User: My starting design is an antibody Fv against an FeS cluster biogenesis domain-containing protein. How does it sit?

Target: MLEKLIGAQILTVSDDSIEVKLGDEIHTLEIISDGGGCCGYADFTTNLLYSENDFRNPIITNVVMDDGDDSRCDTSVVTFYGEAKSLVTIESEAGSASGYSYGAFVTLRCKALGIDEDLASW

Starting design: VH: QVQLVQSGAEVKKPGSSVKVSCKASGYIFDVYKISWVRQAPGQGLEYLGYIIPVNGETNYNDKFKGRVTITADKSTSTAYMELSSLRSEDTAVYYCARGYMYLRSSLFLVWGQGTMVTVSS VL: DVVMTQSPLSLPVTLGQPASISCRSSQSLLDSKGNNWLYWFQQRPGQSPRRLIYKASILDSGVPDRFSGSGSGTDFTLKISRVEAEDVGVYYCMQGIQLPYTFGQGTKLEIK

Predicted complex (target, then binder):
Amino acid sequence: MLEKLIGAQILTVSDDSIEVKLGDEIHTLEIISDGGGCCGYADFTTNLLYSENDFRNPIITNVVMDDGDDSRCDTSVVTFYGEAKSLVTIESEAGSASGYSYGAFVTLRCKALGIDEDLASW
Amino acid sequence: QVQLVQSGAEVKKPGSSVKVSCKASGYIFDVYKISWVRQAPGQGLEYLGYIIPVNGETNYNDKFKGRVTITADKSTSTAYMELSSLRSEDTAVYYCARGYMYLRSSLFLVWGQGTMVTVSS
Amino acid sequence: DVVMTQSPLSLPVTLGQPASISCRSSQSLLDSKGNNWLYWFQQRPGQSPRRLIYKASILDSGVPDRFSGSGSGTDFTLKISRVEAEDVGVYYCMQGIQLPYTFGQGTKLEIK
Repeated sequence: MLEKLIGAQILTVSDDSIEVKLGDEIHTLEIISDGGGCCGYADFTTNLLYSENDFRNPIITNVVMDDGDDSRCDTSVVTFYGEAKSLVTIESEAGSASGYSYGAFVTLRCKALGIDEDLASW
Repeated sequence: QVQLVQSGAEVKKPGSSVKVSCKASGYIFDVYKISWVRQAPGQGLEYLGYIIPVNGETNYNDKFKGRVTITADKSTSTAYMELSSLRSEDTAVYYCARGYMYLRSSLFLVWGQGTMVTVSS
Repeated sequence: DVVMTQSPLSLPVTLGQPASISCRSSQSLLDSKGNNWLYWFQQRPGQSPRRLIYKASILDSGVPDRFSGSGSGTDFTLKISRVEAEDVGVYYCMQGIQLPYTFGQGTKLEIK
């Protein structure tokens, strides 16, 4: 449930993690990927859309997931919004070159918040 | 359904400018990249540049020497490509295409119908 | 700029026969993660380009499985196992490893 992130402050953004503060607690969101079996693939990018010089620890006001448009692989774009600006996107894909290999995934996970969101799975 | 619908054909004189529009529908416009590619009659494809509407990031092919300007209007879900100081060799069909901002898997996957720009005296 | 060179530029083929198009890049298209950022496009007469293949070998949605892509680094091939009348058009390779993105010259496929 990505709605649980509304009201959190973003502390750090890395290639495969986002550190947030929610209330008095600090949590790490992890982006985890696995290509699955033979010939599978999974990939993602985590994109910071603000300068830390311009915005110190911005607050998440909404999280939106837009599903992809390719039937040969699974894709998504997750956007973390702030007050007047988009803050972070995660672009994800998972699939198979053969179309028959399964088990590829990209997952956004935070155990403490009960977040285990499939961003892409094949 | 994702669609990119471009403005109509244009006939221009050398030295003038043209601005081609690309109206997007069926997706969240702001968080995808719109790229521009052209094709002169009987010739191959040539990359012009892109815009990422959410943050205004642009890229331009240096071959055009700063004659290309790409913009976006988030309120109308429309991207624009303006080419200035037109020459006869700029006669081409101009295409917009959509992809992810940075993940290259969807690069040039969805195309507009093309806009013919004819530069003649 | 990465130069993309296709051969042949003209490819007359008999219906039902295989076709093969070569694409060579002036620089490696292989990234550090092992992905080859090579794309193939088809342009039928009077239409917009249509992407067929990305990452050298992955077919896009709705592309018939008679199309296949192979190769790595600087040498890539698009194959059509059995050419059909609807395959007439121009085929382009493109590199997506670095900006500006660049296309091959195109290969015009015709039925003879």

Reply: All structures and binding outcomes here are computed, not measured. Numbering is sequential along each chain; binder residues carry VH or VL, and unprefixed residues are the target's.

CDR-H3 lies against the target's strands. VH M101, VH Y102 and VH L103 make backbone hydrogen bonds to E91, while VH Y100 hydrogen-bonds to T75. CDR-H1 covers D66, V77 and T79, and VH V54 meets L49. VL K55 forms a salt bridge with E93, and VL Y54 and VL I58 contact Y41.

User: What does VH Y27→F + VH V31→T + VH L109→F + VH V110→S do?

Reply: The predicted effect is negative. VH F27 rests against D66 and G68, VH F109 meets D69, and VH S110 grazes it. However, VH T31 loses the valine's contact with T79, VH Y32 leaves V77, and VH Y100 lets go of T75. These losses on the strands may outweigh the gains, though no single replacement can be blamed.

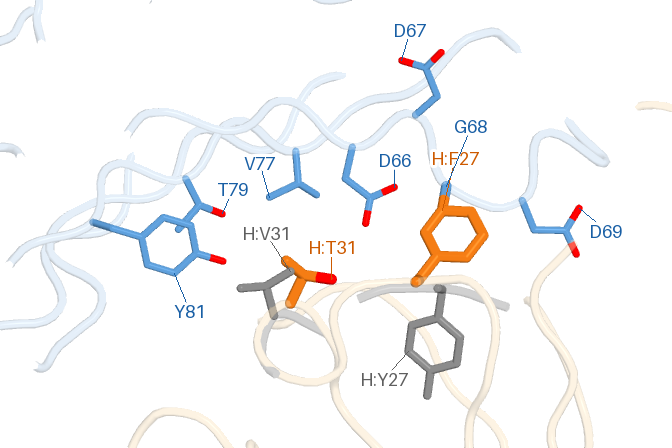
VH V31→T and VH Y27→F, with old side chains gray, new ones orange and target residues blue, including D66, G68, V77 and T79. Throughout, dashed lines are the polar contacts of just the one model drawn; some don't hold up in repeat predictions, and the text doesn't count them.

User: How about VH Y102→K + VL L30→V + VL D60→S?

Reply: Predicted binding is about the same, so the starting design stays. VH K102 trades packing against N47 for T45 and keeps its backbone bond to E91. VL S60 removes a negative charge near D70 and makes a backbone hydrogen bond to R72, while VH M101 loses T89. VL position 30 has no lasting contact either way.

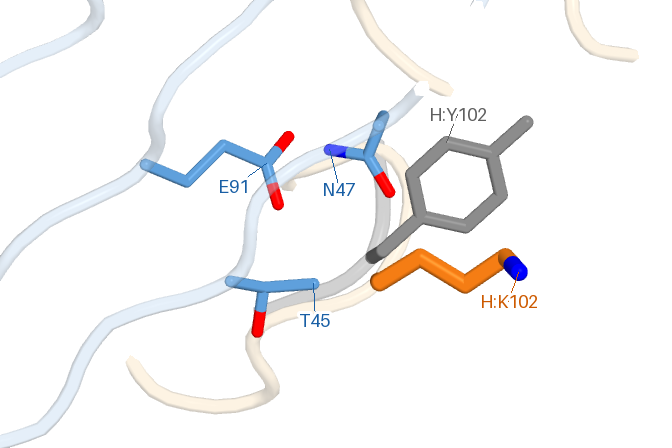
VH Y102→K beside target T45, N47 and E91.

User: And VH L103→R alone?

Reply: This is predicted to weaken binding greatly. The leucine fits against F44, T45, E91, S92 and E93, whereas the arginine variant cannot be placed reliably. Despite the nearby acids, the site probably needs compact hydrophobic packing more than a positive charge.

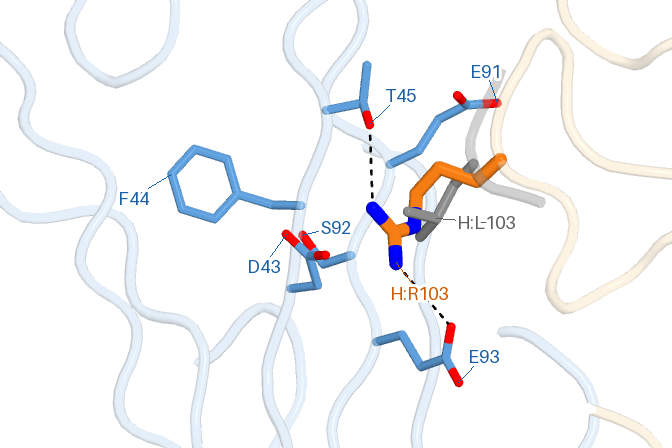
VH L103→R among target F44, T45, E91, S92 and E93.

User: What happens with VH V54→Y + VH Y100→S + VH M101→K + VH S105→L?

Reply: The modelled interface deteriorates sharply, leaving no trustworthy binding arrangement. The original residues touch L49, T75, T89 and E93, respectively. Serine cannot match the tyrosine's broad packing, lysine adds charge where methionine packs, and leucine lacks the serine's hydrogen-bonding hydroxyl. Any of these, or the extra bulk near L49, could contribute.

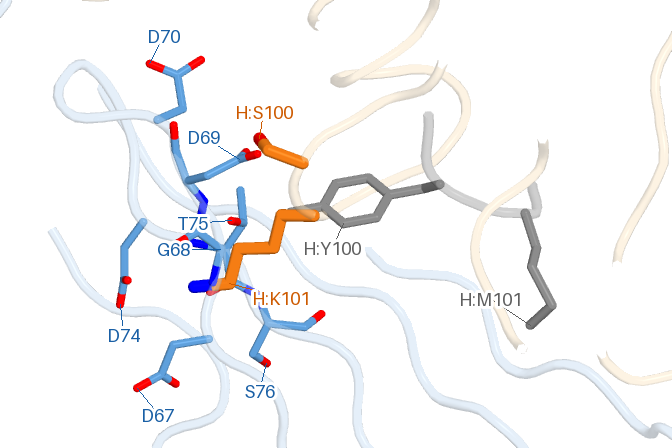
VH Y100→S and VH M101→K, overlaid on the earlier design's pose, with target D67, D74, T75 and S76.

User: What about VH M101→E + VH L103→R + VH S105→G + VL D60→S?

Reply: This variant is expected to be a much weaker binder, and its contacts are uncertain. VH L103→R could suffice, given its effect alone. VH E101 also brings an acid near E91, and VH G105 lacks the hydroxyl for E93. Removing the charge near D70 does not rescue the combination.

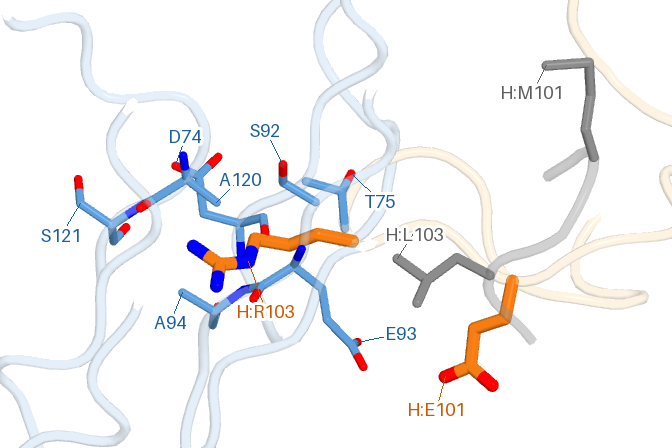
VH L103→R and VH M101→E, overlaid on the earlier design's pose, with target T75, S92 and E93.

User: And VH N55→I + VH Y100→V + VH Y102→K + VL S61→F?

Reply: The predicted effect is strongly negative, with no dependable pose. VH N55 only brushes L49 originally, and VH K102 is tolerated in an earlier combination. Suspicion therefore falls on losing the ring and hydroxyl of VH Y100 at T75, or on putting a bulky ring where VL S61 hydrogen-bonds to S71.

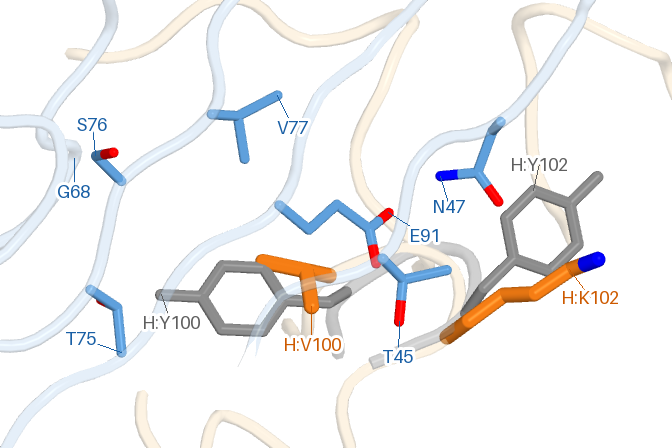
VH Y100→V and VH Y102→K near target N47, T75, V77 and E91.

User: How does VH I28→T + VL K55→R + VL L59→V + VL S61→R fare?

Reply: The predicted effect is neutral. VH T28 swaps packing for a hydrogen bond to D66. VL R55 keeps the E93 salt bridge and reaches Y41, VL R61 pairs with D70, and CDR-H3 gains contact with D69. VL V59 largely withdraws from R72. The contacts do not clearly explain why these additions bring no benefit.

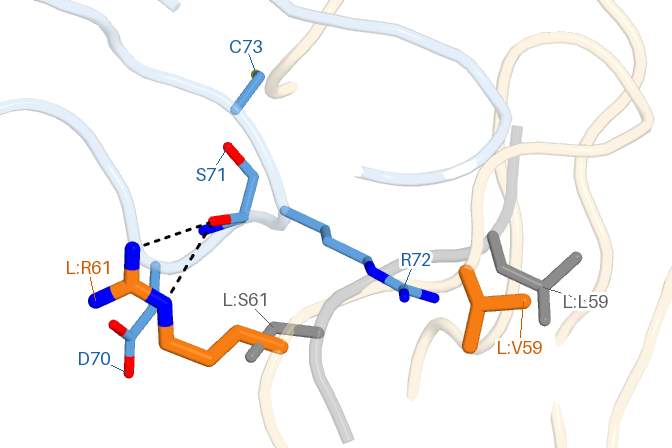
VL S61→R and VL L59→V beside target D70, S71 and R72.

User: What does VL S61→A do alone?

Reply: Expected binding is essentially unchanged, and the start remains the best design so far. Alanine still touches S71 but loses the serine's hydrogen bond, suggesting that this bond contributes little.

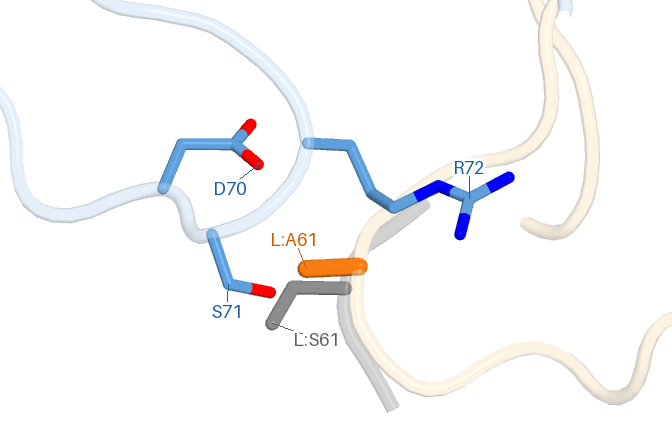
VL S61→A beside target D70, S71 and R72.

User: What about VH D30→E + VH G56→D + VH Y102→R?

Reply: The modelled interface improves, making this the best design so far. The longer VH E30 hydrogen-bonds to S86, where aspartate has no stable contact. VH position 56 stays off the target. VH R102 moves from N47 to T45 and retains its backbone bond to E91, while VH M101 loses T89. The S86 bond or arginine's charge on an acidic target may help, but neither is isolated.

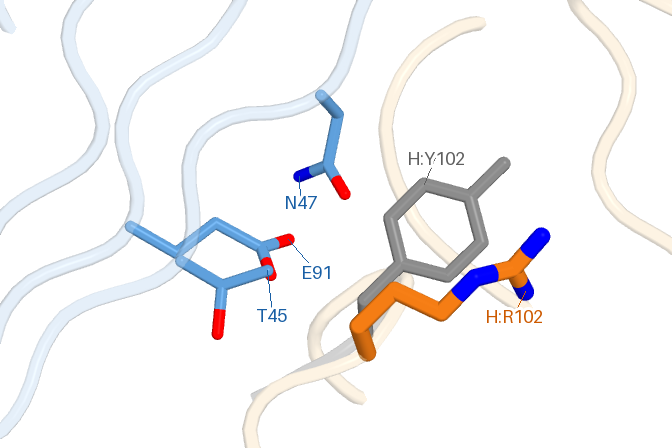
VH Y102→R with target T45, N47 and E91.

User: From that design, what does VH M101→K do?

Reply: It is predicted to weaken binding severely. Methionine here lies against N47 and L49, with its backbone bonded to E91; with lysine, no reliable complex emerges. A charged tip probably suits this partly hydrophobic patch poorly, consistent with the earlier combinations containing lysine or glutamate here.

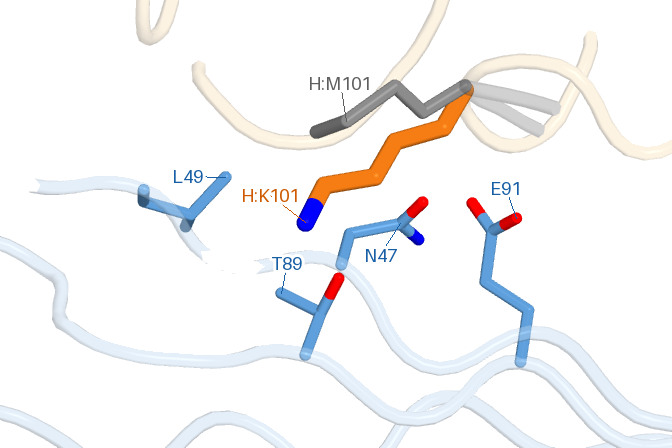
VH M101→K, overlaid on the earlier design's pose, with target N47, L49, T89 and E91.

User: And VH I28→T + VH Y32→F + VH S106→T + VL S61→H?

Reply: This is expected to be a stronger binder and becomes the best design so far. VH T28 exchanges packing against V64, D66 and Y81 for side-chain and backbone hydrogen bonds to D66. VH F32 keeps V77 and adds D66. VH T106 reaches T75, where serine makes no persistent contact. VL H61 shifts from D70 and S71 to hydrogen-bond with D74, and VH Y100 gains S76. The benefit may be shared, particularly as VH T28 also appears in a neutral variant.

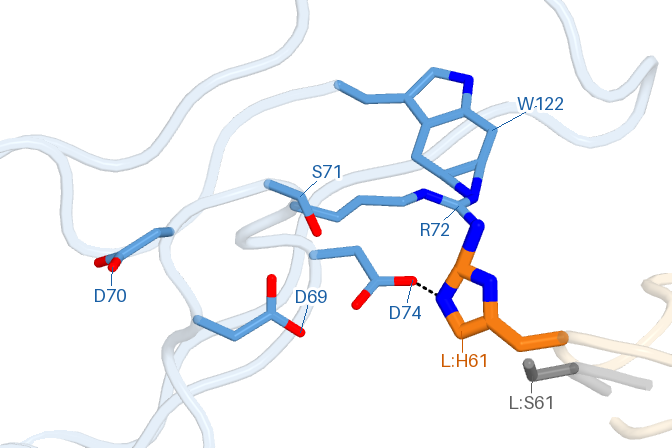
VL S61→H among target D70, S71, R72, D74 and W122.

User: What follows from VH T28→Q + VH R98→Y + VH S105→N?

Reply: The modelled interface deteriorates markedly. VH Q28 still bonds to D66, though no longer through its backbone. VH Y98 loses the arginine's salt bridge with D67, and VH N105 gives up the E93 hydrogen bond to touch T75. The pose shifts, bringing VL K33 and VL N35 to Y41 while VH V31 and VH F32 lose packing. Losing partners for the target's acids plausibly unsettles the fit.

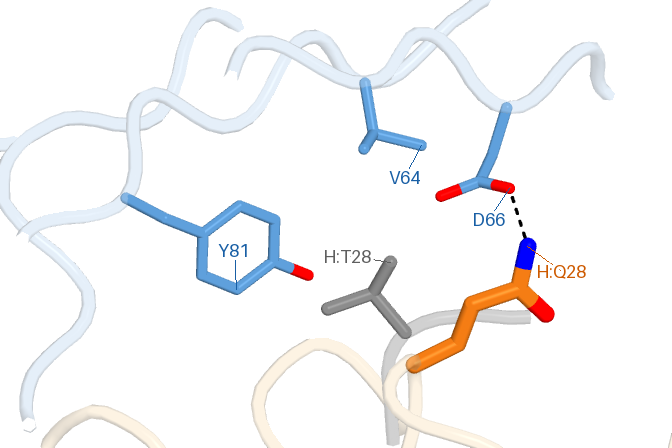
VH T28→Q near target V64, D66 and Y81.

User: What about VH Y27→F by itself?

Reply: The predicted effect is positive, and the replacement is carried forward. Both rings merely graze D66, so the contacts do not explain why removing the hydroxyl helps. The same replacement appears in the unfavorable first variant, showing that a group's outcome need not apply to each member.

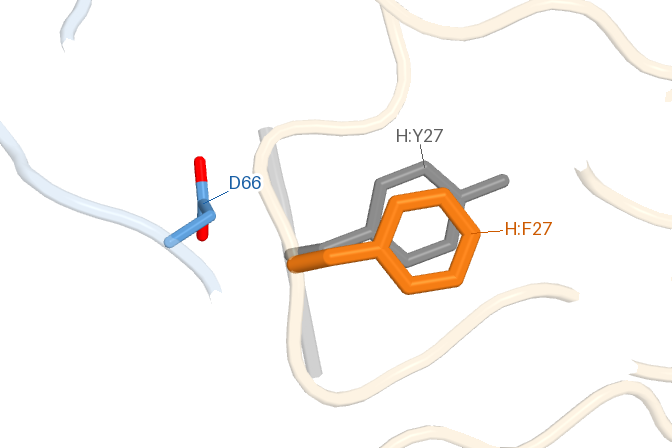
VH Y27→F beside target D66.

User: And VH R98→K?

Reply: This is expected to be a far weaker binder than the best design so far. Lysine pairs with D69 instead of the arginine's partner, D67. VH Y100 also loses D67, and VH L103 loses S92. Charge alone seems insufficient: arginine's reach and flat guanidinium group may hold D67 where VH Y100 can engage it.

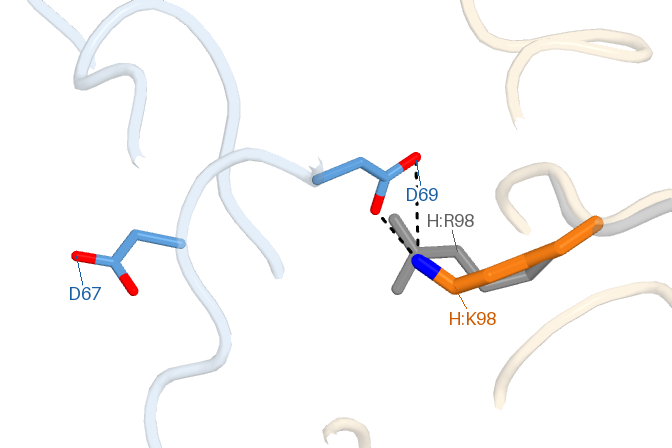
VH R98→K with target D67 and D69.

User: Which design comes out best overall?

Reply: It carries VH Y27→F + VH I28→T + VH D30→E + VH Y32→F + VH G56→D + VH Y102→R + VH S106→T + VL S61→H. It is expected to be a much stronger binder than the start, and its interface is confidently predicted.

Final design: VH: QVQLVQSGAEVKKPGSSVKVSCKASGFTFEVFKISWVRQAPGQGLEYLGYIIPVNDETNYNDKFKGRVTITADKSTSTAYMELSSLRSEDTAVYYCARGYMRLRSTLFLVWGQGTMVTVSS VL: DVVMTQSPLSLPVTLGQPASISCRSSQSLLDSKGNNWLYWFQQRPGQSPRRLIYKASILDHGVPDRFSGSGSGTDFTLKISRVEAEDVGVYYCMQGIQLPYTFGQGTKLEIK

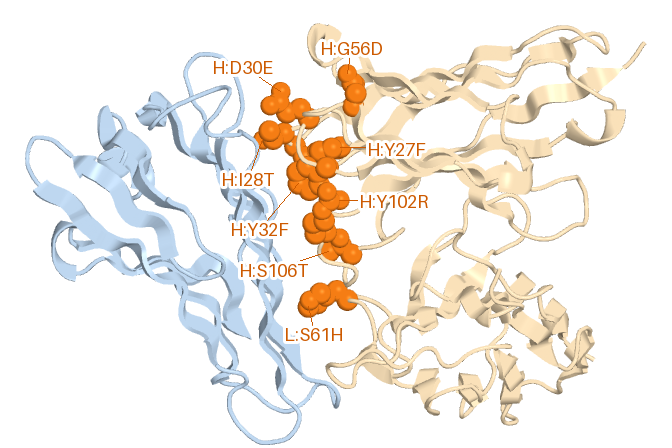
The whole final complex, with the target pale blue, the binder pale orange and side chains that differ from the start as orange spheres.

User: What does this target want from a binder?

Reply: The predictions favor a CDR-H3 whose backbone bonds to E91, with hydrophobic VH M101 and VH L103 packed against the strands and VH R98 paired with D67. Single replacements support those side chains most directly. Combined variants also suggest keeping aromatic VH Y100 over T75 and V77, and small, polar VH S105 at E93.

Around this core, the favored design places hydrogen-bonding VH T28 at D66, VH E30 at S86 and VL H61 at D74, with packing from VH F32 and VH T106. VL K55 supplies a positive charge for E93, while VL Y54 and VL I58 hold Y41. VH position 102 accepts tyrosine or a long basic side chain, and VL position 61 tolerates several kinds.

The predictions argue against charge at VH 101 or VH 103, shrinking VH Y100, and treating lysine as equivalent to VH R98. Even on this acidic target, positive charge appears useful only where its shape fits.